The target is a bacterial bacteriocin-protection protein.

Target sequence: MSDTPQTTTPAPGSAPSAAASSPALPGGVVHELPADLAASLLADPPTAQLWRGLTPLGRNEFVCWVEDAKKPETRARRIRRTGEEMHEGKRRPCCWPGCKHRERTGR

Starting minibinder sequence: QFRYDPNNPEQRRVRREVLREFQREIEREERTGRGRGRARRQFRSFVRIFPPEGDPEMRRFARRYLRQ

A model of the two together, with the target as the first chain:
């Protein structure tokens, strides 16, 4: 059983969103963590902690789900739902068929 | 997180820091033509999560770049 603890410190990237006093939040395998989702997670420390506990693949699925939204209202709702679903124990978005950009990203 | 609390200093700090990043990213997309509106799309959703209540700079920036 090998979990890859890639969630180690280094979180480079152009400017980590709003993690001025906290460690940066990790993104997915293919999808970089978008600034609006990052802001929502960081604004609630217990939710940020759950996000850090996801696998890279699970985080990628949530990011992909959020990014798939066309309207800003839907996107904001999915961002809110990301936090809610993690608090409900989910490790991936519920009832979503998966990332369309999954070119073998979740090896 | 259902409701942004403008009296929560941590939430205000997160909003301010992220707004500054959006300003940089959107202006970079305007200058280079790259990004295909990605930063604007994220900013539209960000404004719905963190409304620009009491922030004239954010309102001015949103008016310039969202044109809604």
């Amino acid at each position: 059983m090998s979990d890859t603890p890639q969630t180690t410190t280094p979180a480079p990237g152009s400017a980590p969103s709003a993690a001025a006093s906290s460690p940066a939040l990790p993104g997915g395998v293919v999808h970089e963590l978008p600034a609006d989702l990052a802001a929502s997670l960081l604004a609630d420390p217990p939710t940020a902690q759950l996000w850090r506990g996801l696998t890279p693949l699970g985080r990628n699925e949530f990011v992909c789900w959020v990014e798939d939204a066309k309207k800003p209202e839907t996107r904001a709702r999915r961002i809110r739902r990301t936090g809610e679903e993690m608090h409900e124990g989910k490790r991936r978005p519920c009832c979503w068929p998966g990332c369309k950009h999954r070119e073998r990203t979740g090896r | 997180q259902f409701r942004y609390d403008p009296n929560n200093p941590e939430q205000r700090r997160v909003r301010r820091e992220v707004l500054r990043e959006f300003q940089r990213e959107i202006e970079r997309e305007e200058r280079t033509g790259r990004g295909r509106g990605r930063a604007r799309r994220q900013f539209r959703s960000f404004v719905r999560i963190f409304p620009p209540e009491g922030d004239p700079e954010m309102r001015r920036f949103a008016r310039r770049y969202l044109r809604q």

All structures and binding outcomes described here come from computation, and none has been measured.

## Design 1: Phe50Thr

The starting sequence is the first parent, the design against which a mutant is compared. Phe50Thr shrinks a binder residue in the loop after helix 2, whose ring lies against target Ala39, Ser40 and Ala43. The mutant is a poorer predicted binder and has no reliable bound pose. These small target side chains probably need a broad nonpolar partner, which threonine is too short and polar to provide.

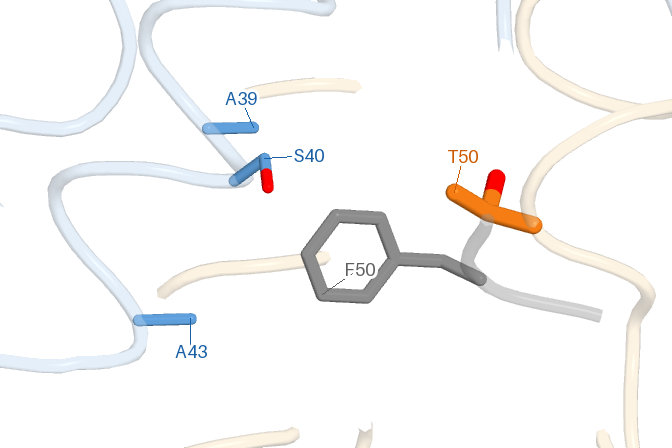
Phe50Thr overlaid on the parent's pose, with the old side chain in gray, the new one in orange and target Ala39, Ser40 and Ala43 in blue. Only one of the repeated predictions is pictured each time, with dashes for its possible hydrogen bonds; the text counts only contacts that most of the models share.

## Design 2: Phe2His

Phe2, in the binder's N-terminal loop, only grazes target Arg80. With Phe2His the modelled interface deteriorates, and the binder cannot be placed with confidence. Histidine is smaller and more polar, but so faint an original contact does not explain the result.

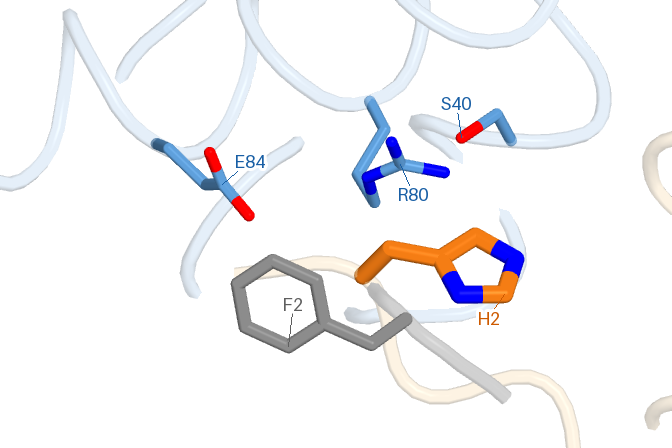
Phe2His overlaid on the parent's pose, near target Ser40, Arg80 and Glu84.

## Design 3: Phe2Met

Phe2Met replaces the same ring, at the edge of target Arg80, with a flexible nonpolar chain. This is a poorer predicted binder, again with an uncertain pose. Since neither histidine nor methionine stands in for it, phenylalanine may contribute through its particular shape, perhaps by organizing the loop.

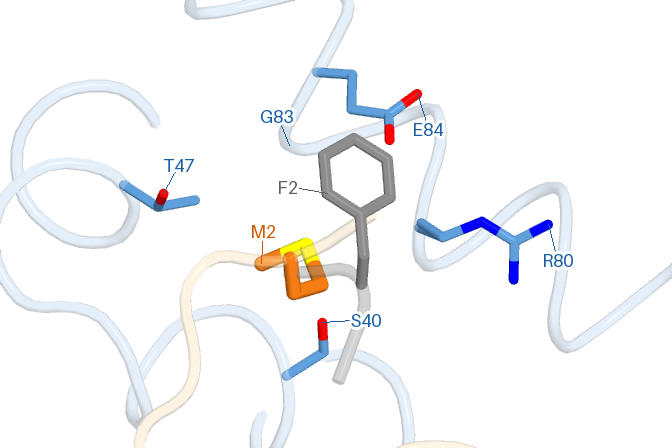
Phe2Met with target Ser40, Arg80 and Glu84.

## Design 4: Ser45His

Ser45, on binder helix 2, hydrogen-bonds to target Asp36 and rests against target Arg75. Ser45His causes the modelled interface to deteriorate, and no dependable pose emerges. A serine hydroxyl can satisfy a carboxylate in very little space, whereas an imidazole ring probably crowds this spot.

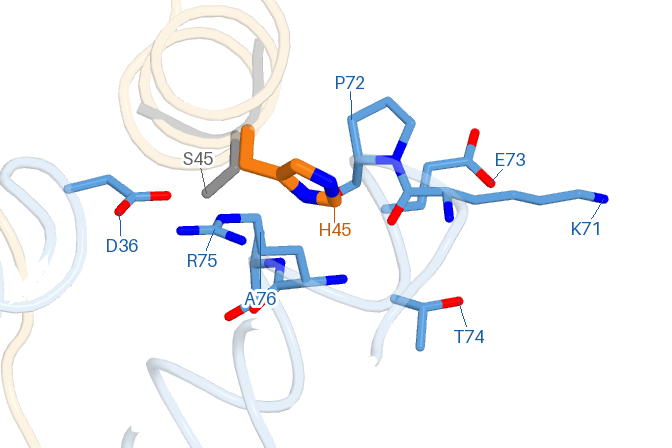
Ser45His overlaid on the parent's pose, among target residues including Asp36, Arg75 and Ala76.

## Design 5: Tyr4Phe, Glu30Leu, Gly54Asp

Tyr4Phe lies in the binder's N-terminal loop, Glu30Leu in helix 1 and Gly54Asp in the loop after helix 2. None of the original residues has a consistent contact with the target. The design is a much better predicted binder and becomes the parent.

The new residues make no lasting contact either. Elsewhere, binder Gln1 now meets target Glu84, binder Val14 reaches target Ala43, and binder Arg41 no longer sits close to the like charge of target Arg75. The effect is presumably indirect, through the binder's fold or seating, and cannot be assigned to any one mutation.

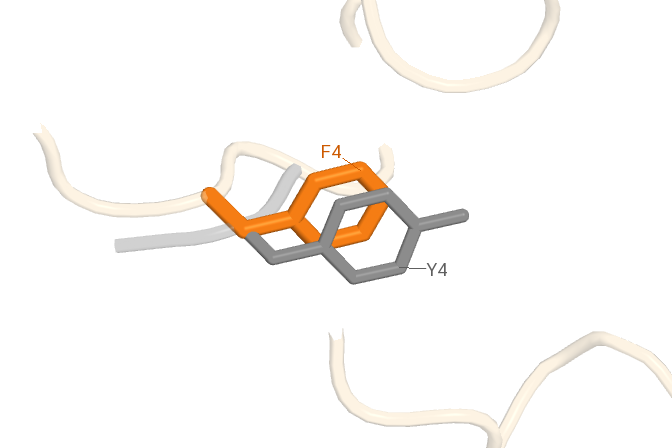
Tyr4Phe, with no target residue near enough to draw.

## Design 6: Glu17Arg

Glu17Arg reverses a charge on binder helix 1, where the glutamate has no steady partner on the target. The modelled interface improves, and the mutation is carried forward. Arg17 just brushes target Leu42, which seems too little to account for the gain. The charge reversal may also suit the acidic residues around this target helix, although no salt bridge appears.

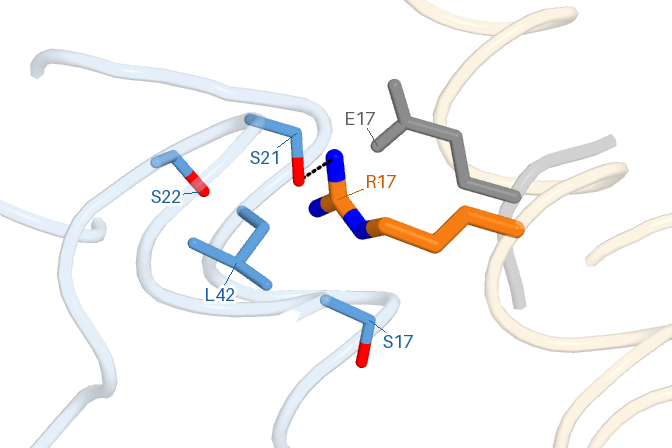
Glu17Arg with target Ser17, Ser21, Ser22 and Leu42.

## Design 7: Arg48Ile

In the current parent, Arg48 of binder helix 2 lies across target Pro72, Glu73 and Ala76, with a backbone hydrogen bond to target Arg80. Arg48Ile gives a better predicted binder, which becomes the parent. Isoleucine retains all these contacts. A compact nonpolar side chain likely covers the proline and alanine more economically than a long flexible one, and it removes a positive charge from the neighborhood of target Arg75 and Arg80.

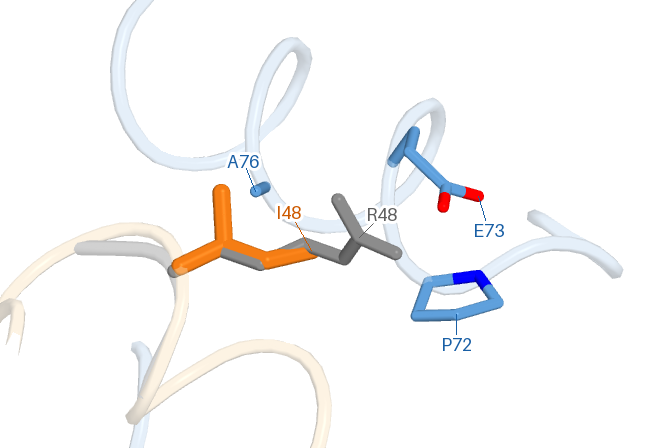
Arg48Ile with target Pro72, Glu73 and Ala76.

## Design 8: Phe2Tyr, Arg3His, Phe46Leu

Phe2Tyr and Arg3His alter the binder's N-terminal loop, where Phe2 now touches target Ala43 and Arg3 sits near the like-charged target Arg80. Phe46Leu changes a helix 2 residue that covers target Ala39. The modelled interface deteriorates sharply.

Tyr2 moves to target Gly83, Glu84 and His87, hydrogen-bonding to the histidine, while His3 leans on Arg80 and Leu46 contacts Asp36 instead of Ala39. Binder Val14 loses target Ala39 and Leu42, and binder Phe22 loses Asp36. The lost nonpolar packing may outweigh the new loop contacts, though the mutations cannot be judged separately.

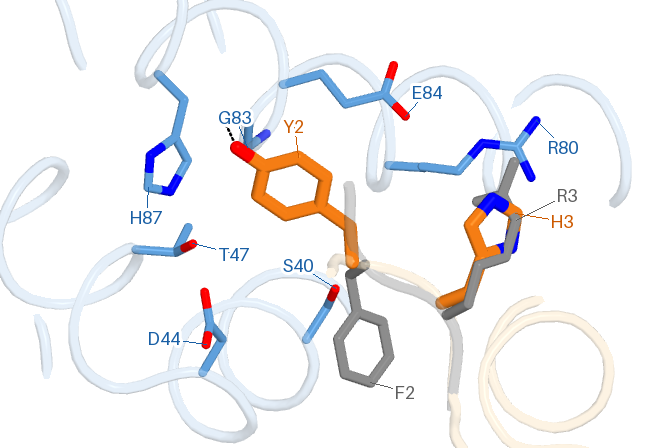
Phe2Tyr and Arg3His with target residues including Arg80, Gly83, Glu84 and His87.

## Design 9: Phe46Ile

Phe46Ile alone replaces the binder ring over target Ala39. The result is a poorer predicted binder. Like leucine before it, Ile46 touches target Asp36 instead. Binder Ile49 gains target Ser40, but binder Val14 parts from Ala39, Leu42 and Ala43. Phenylalanine's size and shape appear to help seat both binder helices against this target helix, so being nonpolar is not enough.

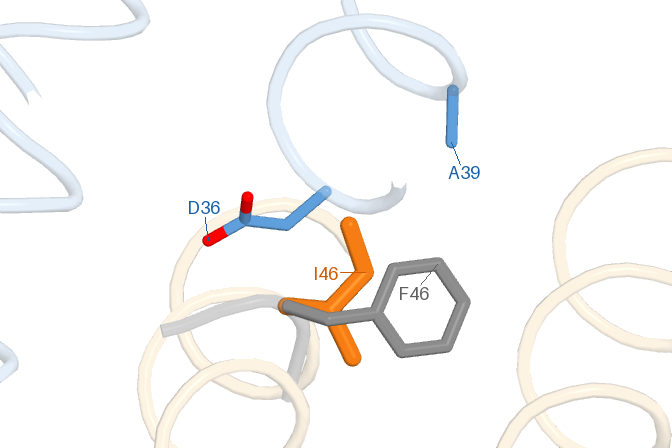
Phe46Ile with target Asp36 and Ala39.

## Design 10: Phe22Tyr, Phe46Pro, Phe50Met

Phe22Tyr changes the binder helix 1 residue beside target Ala35 and Asp36. Phe46Pro replaces the ring over Ala39, and Phe50Met the one over Ala39, Ser40 and Ala43. Together they make a far poorer predicted binder with no credible pose. Proline probably disrupts helix 2, and much aromatic surface is removed at once, but the share of each mutation is unknown.

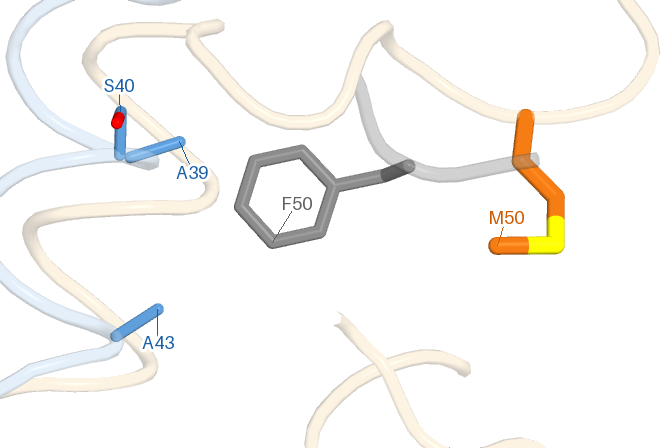
Phe50Met overlaid on the parent's pose, with target Ala39, Ser40 and Ala43.

## Design 11: Gln11Lys

Gln11, early in binder helix 1, contacts target Ala43. With Gln11Lys the modelled interface deteriorates greatly. Lysine still reaches Ala43, but the binder's N-terminus rearranges: Gln1 loses its packing and backbone hydrogen bond with target Glu84, and Phe2 leaves Ala43 for target His87. Glutamine's neutral amide may help position that loop in a way lysine cannot.

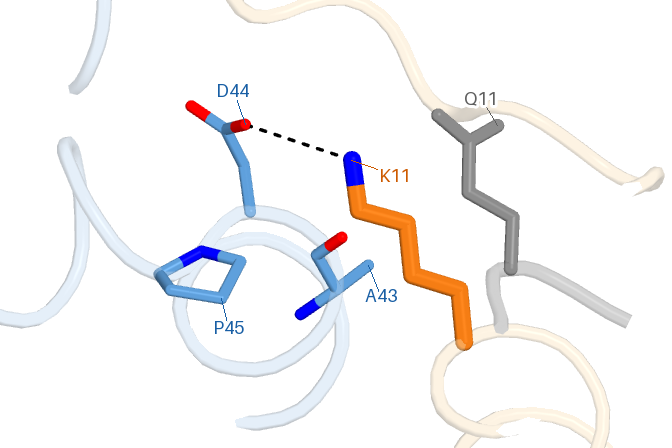
Gln11Lys with target Ala43, Asp44 and Pro45.

## Design 12: Gln42Tyr

Gln42, on binder helix 2, fits against target Pro34 and Asp36 and hydrogen-bonds to the backbone of Ala35. Gln42Tyr is a much poorer predicted binder. The tyrosine abandons these partners to lie against target Arg75 and hydrogen-bond to Glu67, while binder Arg38 loses its salt bridge with Glu67. A rigid ring seems ill-suited to the start of the target helix, and its new hydrogen bond apparently does not repay the losses.

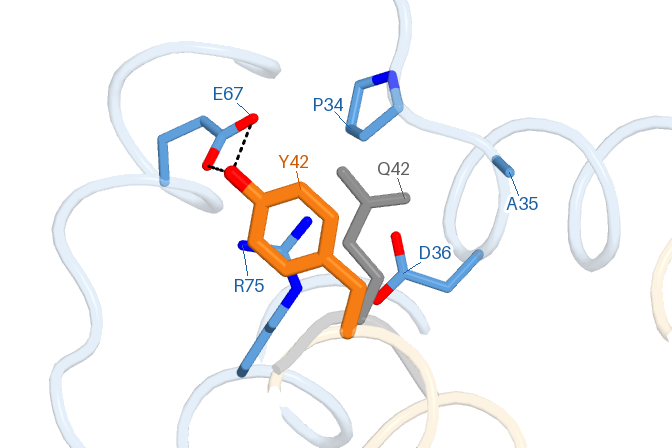
Gln42Tyr with target Pro34, Ala35, Asp36, Glu67 and Arg75.

## Design 13: Ile49Glu

Ile49Glu puts a charge at the end of binder helix 2, where isoleucine nestles against target Ala76 and Ile79. The modelled interface deteriorates severely. Glu49 keeps Ala76 but loses Ile79. The backbone hydrogen bonds from binder Gln1 to target Glu84 and from binder Ile48 to target Arg80 disappear, as does binder Phe22's contact with Asp36. Taking a carboxylate out of water onto a nonpolar patch is costly, which probably loosens the wider interface.

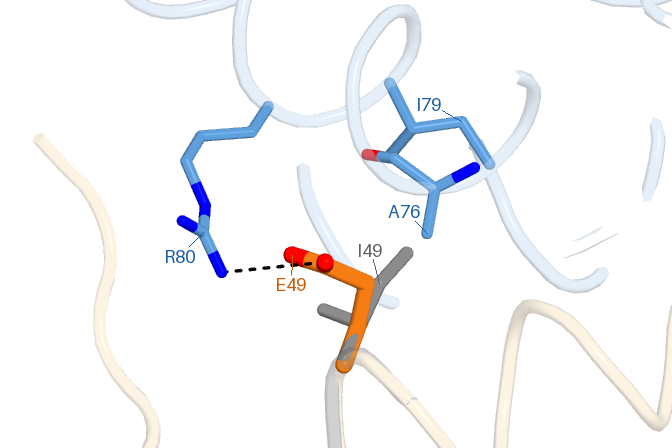
Ile49Glu with target Ala76, Ile79 and Arg80.

## Design 14: Phe2Tyr, Phe46Tyr, Ile48Phe

Phe2Tyr and Phe46Tyr add hydroxyls to the binder rings touching target Ala43 and Ala39, respectively. Ile48Phe enlarges the residue over target Pro72, Glu73 and Ala76. The combination is a far poorer predicted binder.

The pose shifts, with Tyr2 moving to target Asp44 and Tyr46 staying on Ala39. Phe48 loses Pro72 and the backbone hydrogen bond to Arg80. Binder Val14 leaves target Ala39 and Leu42, and binder Gln1 loses its hydrogen bond to Glu84. Added bulk may prevent close seating, though no single mutation can be blamed.

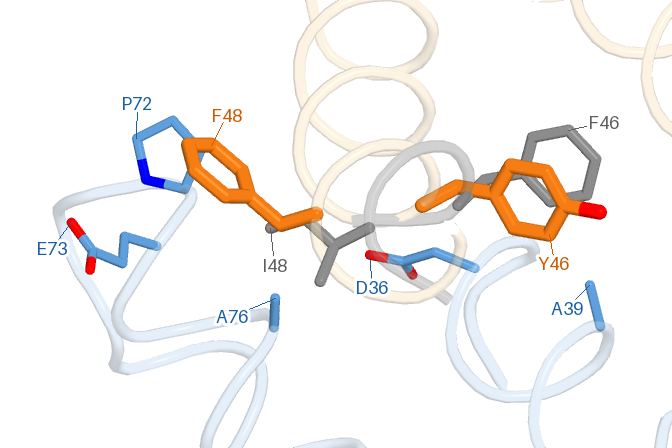
Ile48Phe and Phe46Tyr, with the parent overlaid on the new pose, near target Ala39, Pro72, Glu73 and Ala76.

## Design 15: Arg44Phe

Arg44, on binder helix 2, leans against target Pro72. Arg44Phe makes the modelled interface deteriorate. The ring keeps the proline contact and gains nothing, while binder Phe22 loses target Asp36. Arginine may be better suited to a position near target Glu73, but the contacts offer no clear explanation.

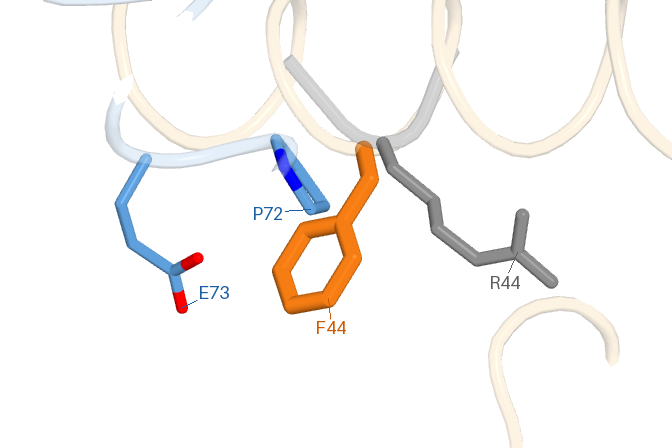
Arg44Phe with target Pro72 and Glu73.

## Design 16: Gln11Thr

Gln11Thr shortens the binder helix 1 side chain that meets target Ala43. It yields a much poorer predicted binder. Thr11 hardly reaches Ala43, and binder Phe4 moves in against it. Binder Phe2 switches from Ala43 to target Glu84 and His87, and Gln1 lets go of Glu84. Lysine caused a similar rearrangement, suggesting that both the length and the amide of glutamine help to organize the N-terminal loop.

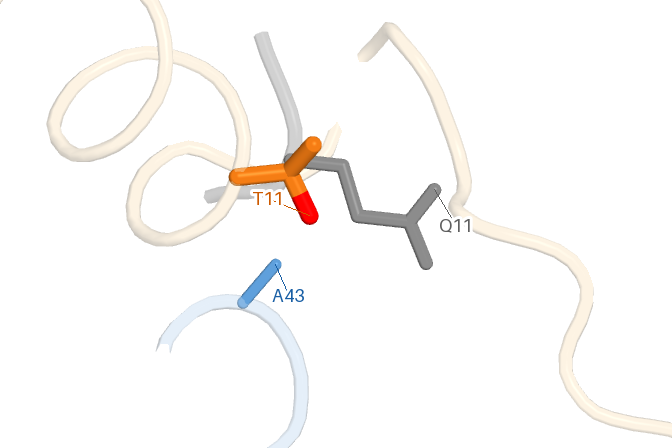
Gln11Thr with target Ala43.

## Design 17: Gln1Trp

The binder's first residue, Gln1, touches target Glu84 and His87 and makes a backbone hydrogen bond to Glu84. After Gln1Trp, the modelled interface deteriorates. Tryptophan spreads across target Ser40, Asp44, Thr47, Arg80, Gly83, Glu84 and His87 and hydrogen-bonds to the Arg80 backbone, but binder Ile48 loses its own bond to Arg80. The large ring may be wedging into mostly polar surroundings at the expense of helix 2, so a broader footprint need not help.

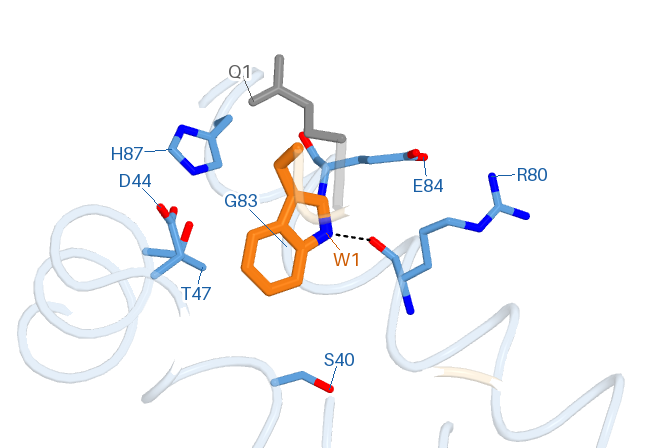
Gln1Trp with target residues including Ser40, Asp44, Arg80, Glu84 and His87.

## Design 18: Arg13Gln

Arg13Gln removes a charge from binder helix 1, at a position with no persistent target contact. The modelled interface is essentially as good as before, and the parent is retained. Gln13 also stays clear of the target, which probably explains the tolerance. Binder Gln1 loses its backbone hydrogen bond to target Glu84, suggesting that this bond alone matters little.

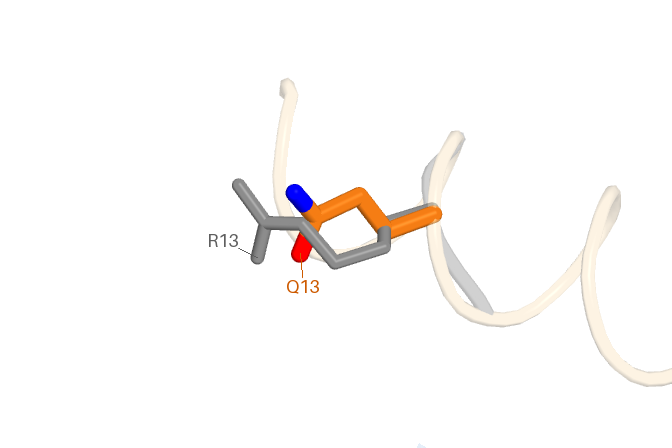
Arg13Gln with the parent overlaid on the new pose and no target residue close enough to show.

## Design 19: Gln1Pro, Arg38Glu, Gln42Arg

Gln1Pro replaces the binder residue at target Glu84 and His87. On helix 2, Arg38Glu reverses the charge paired with target Glu67, and Gln42Arg changes the residue at target Pro34, Ala35 and Asp36. The design is about as good a predicted binder as the parent, and the mutations are not kept.

Pro1 touches only Glu84, and Glu38 has no regular partner. Arg42 takes over the salt bridge with Glu67 and contacts Asp36 and the like-charged Arg75. Handing the salt bridge to another residue may offset the losses, although the individual effects are not separable.

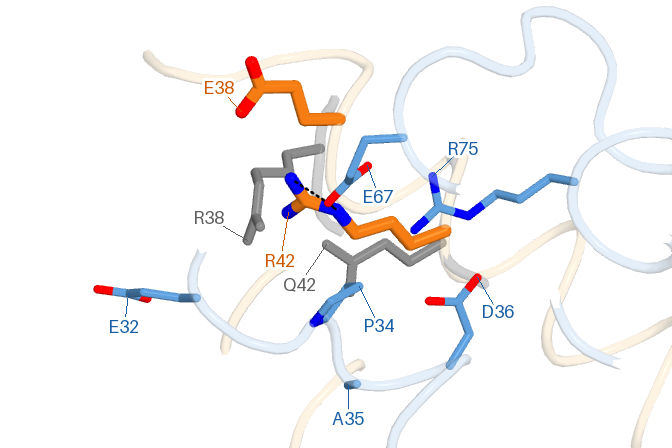
Gln42Arg and Arg38Glu with target residues including Asp36, Glu67 and Arg75.

## The final design

The best design overall is design 7, which carries Tyr4Phe, Glu17Arg, Glu30Leu, Arg48Ile and Gly54Asp. It is a far better predicted binder than the start, and its interface is modelled with confidence.

Final sequence: QFRFDPNNPEQRRVRRRVLREFQREIERELRTGRGRGRARRQFRSFVIIFPPEDDPEMRRFARRYLRQ

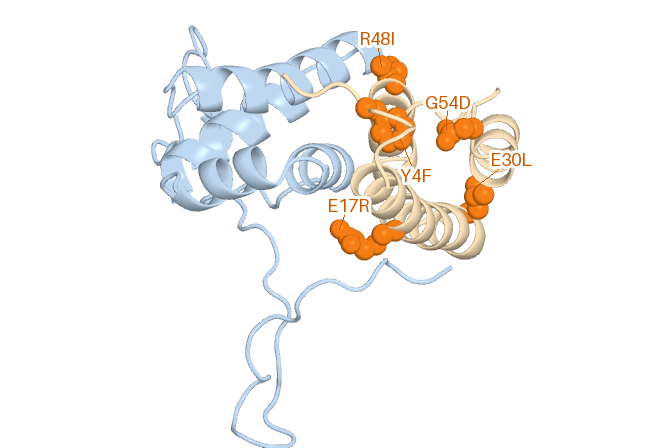
The final complex, with the target in pale blue, the binder in pale orange and side chains that differ from the start as orange spheres.

## What the predictions favor

The predictions favor close nonpolar coverage of two target helices. The first, from Ala35 to Ala43, is covered by binder Val14, Val18, Phe22, Phe46 and Phe50, with single mutations supporting phenylalanine at 46 and 50. The second offers Pro72, Ala76 and Ile79, which suit isoleucine at binder positions 48 and 49.

Around this core, the models prefer well-fitted polar residues: a small Ser45 at target Asp36 and Arg75, Gln42 at the Ala35 backbone, and Gln11 beside Ala43. A salt bridge to target Glu67 appears worth keeping, whether from binder position 38 or 42. Phenylalanine is favored at binder position 2 and arginine at 17 and 44, for less clear reasons, and residues away from the interface can also matter.

The changes to avoid are shrinking the central phenylalanines, placing a negative charge against target Ile79, and adding rings at binder positions 1, 42, 44 or 45. New contacts are unlikely to improve predicted binding when they displace the existing packing.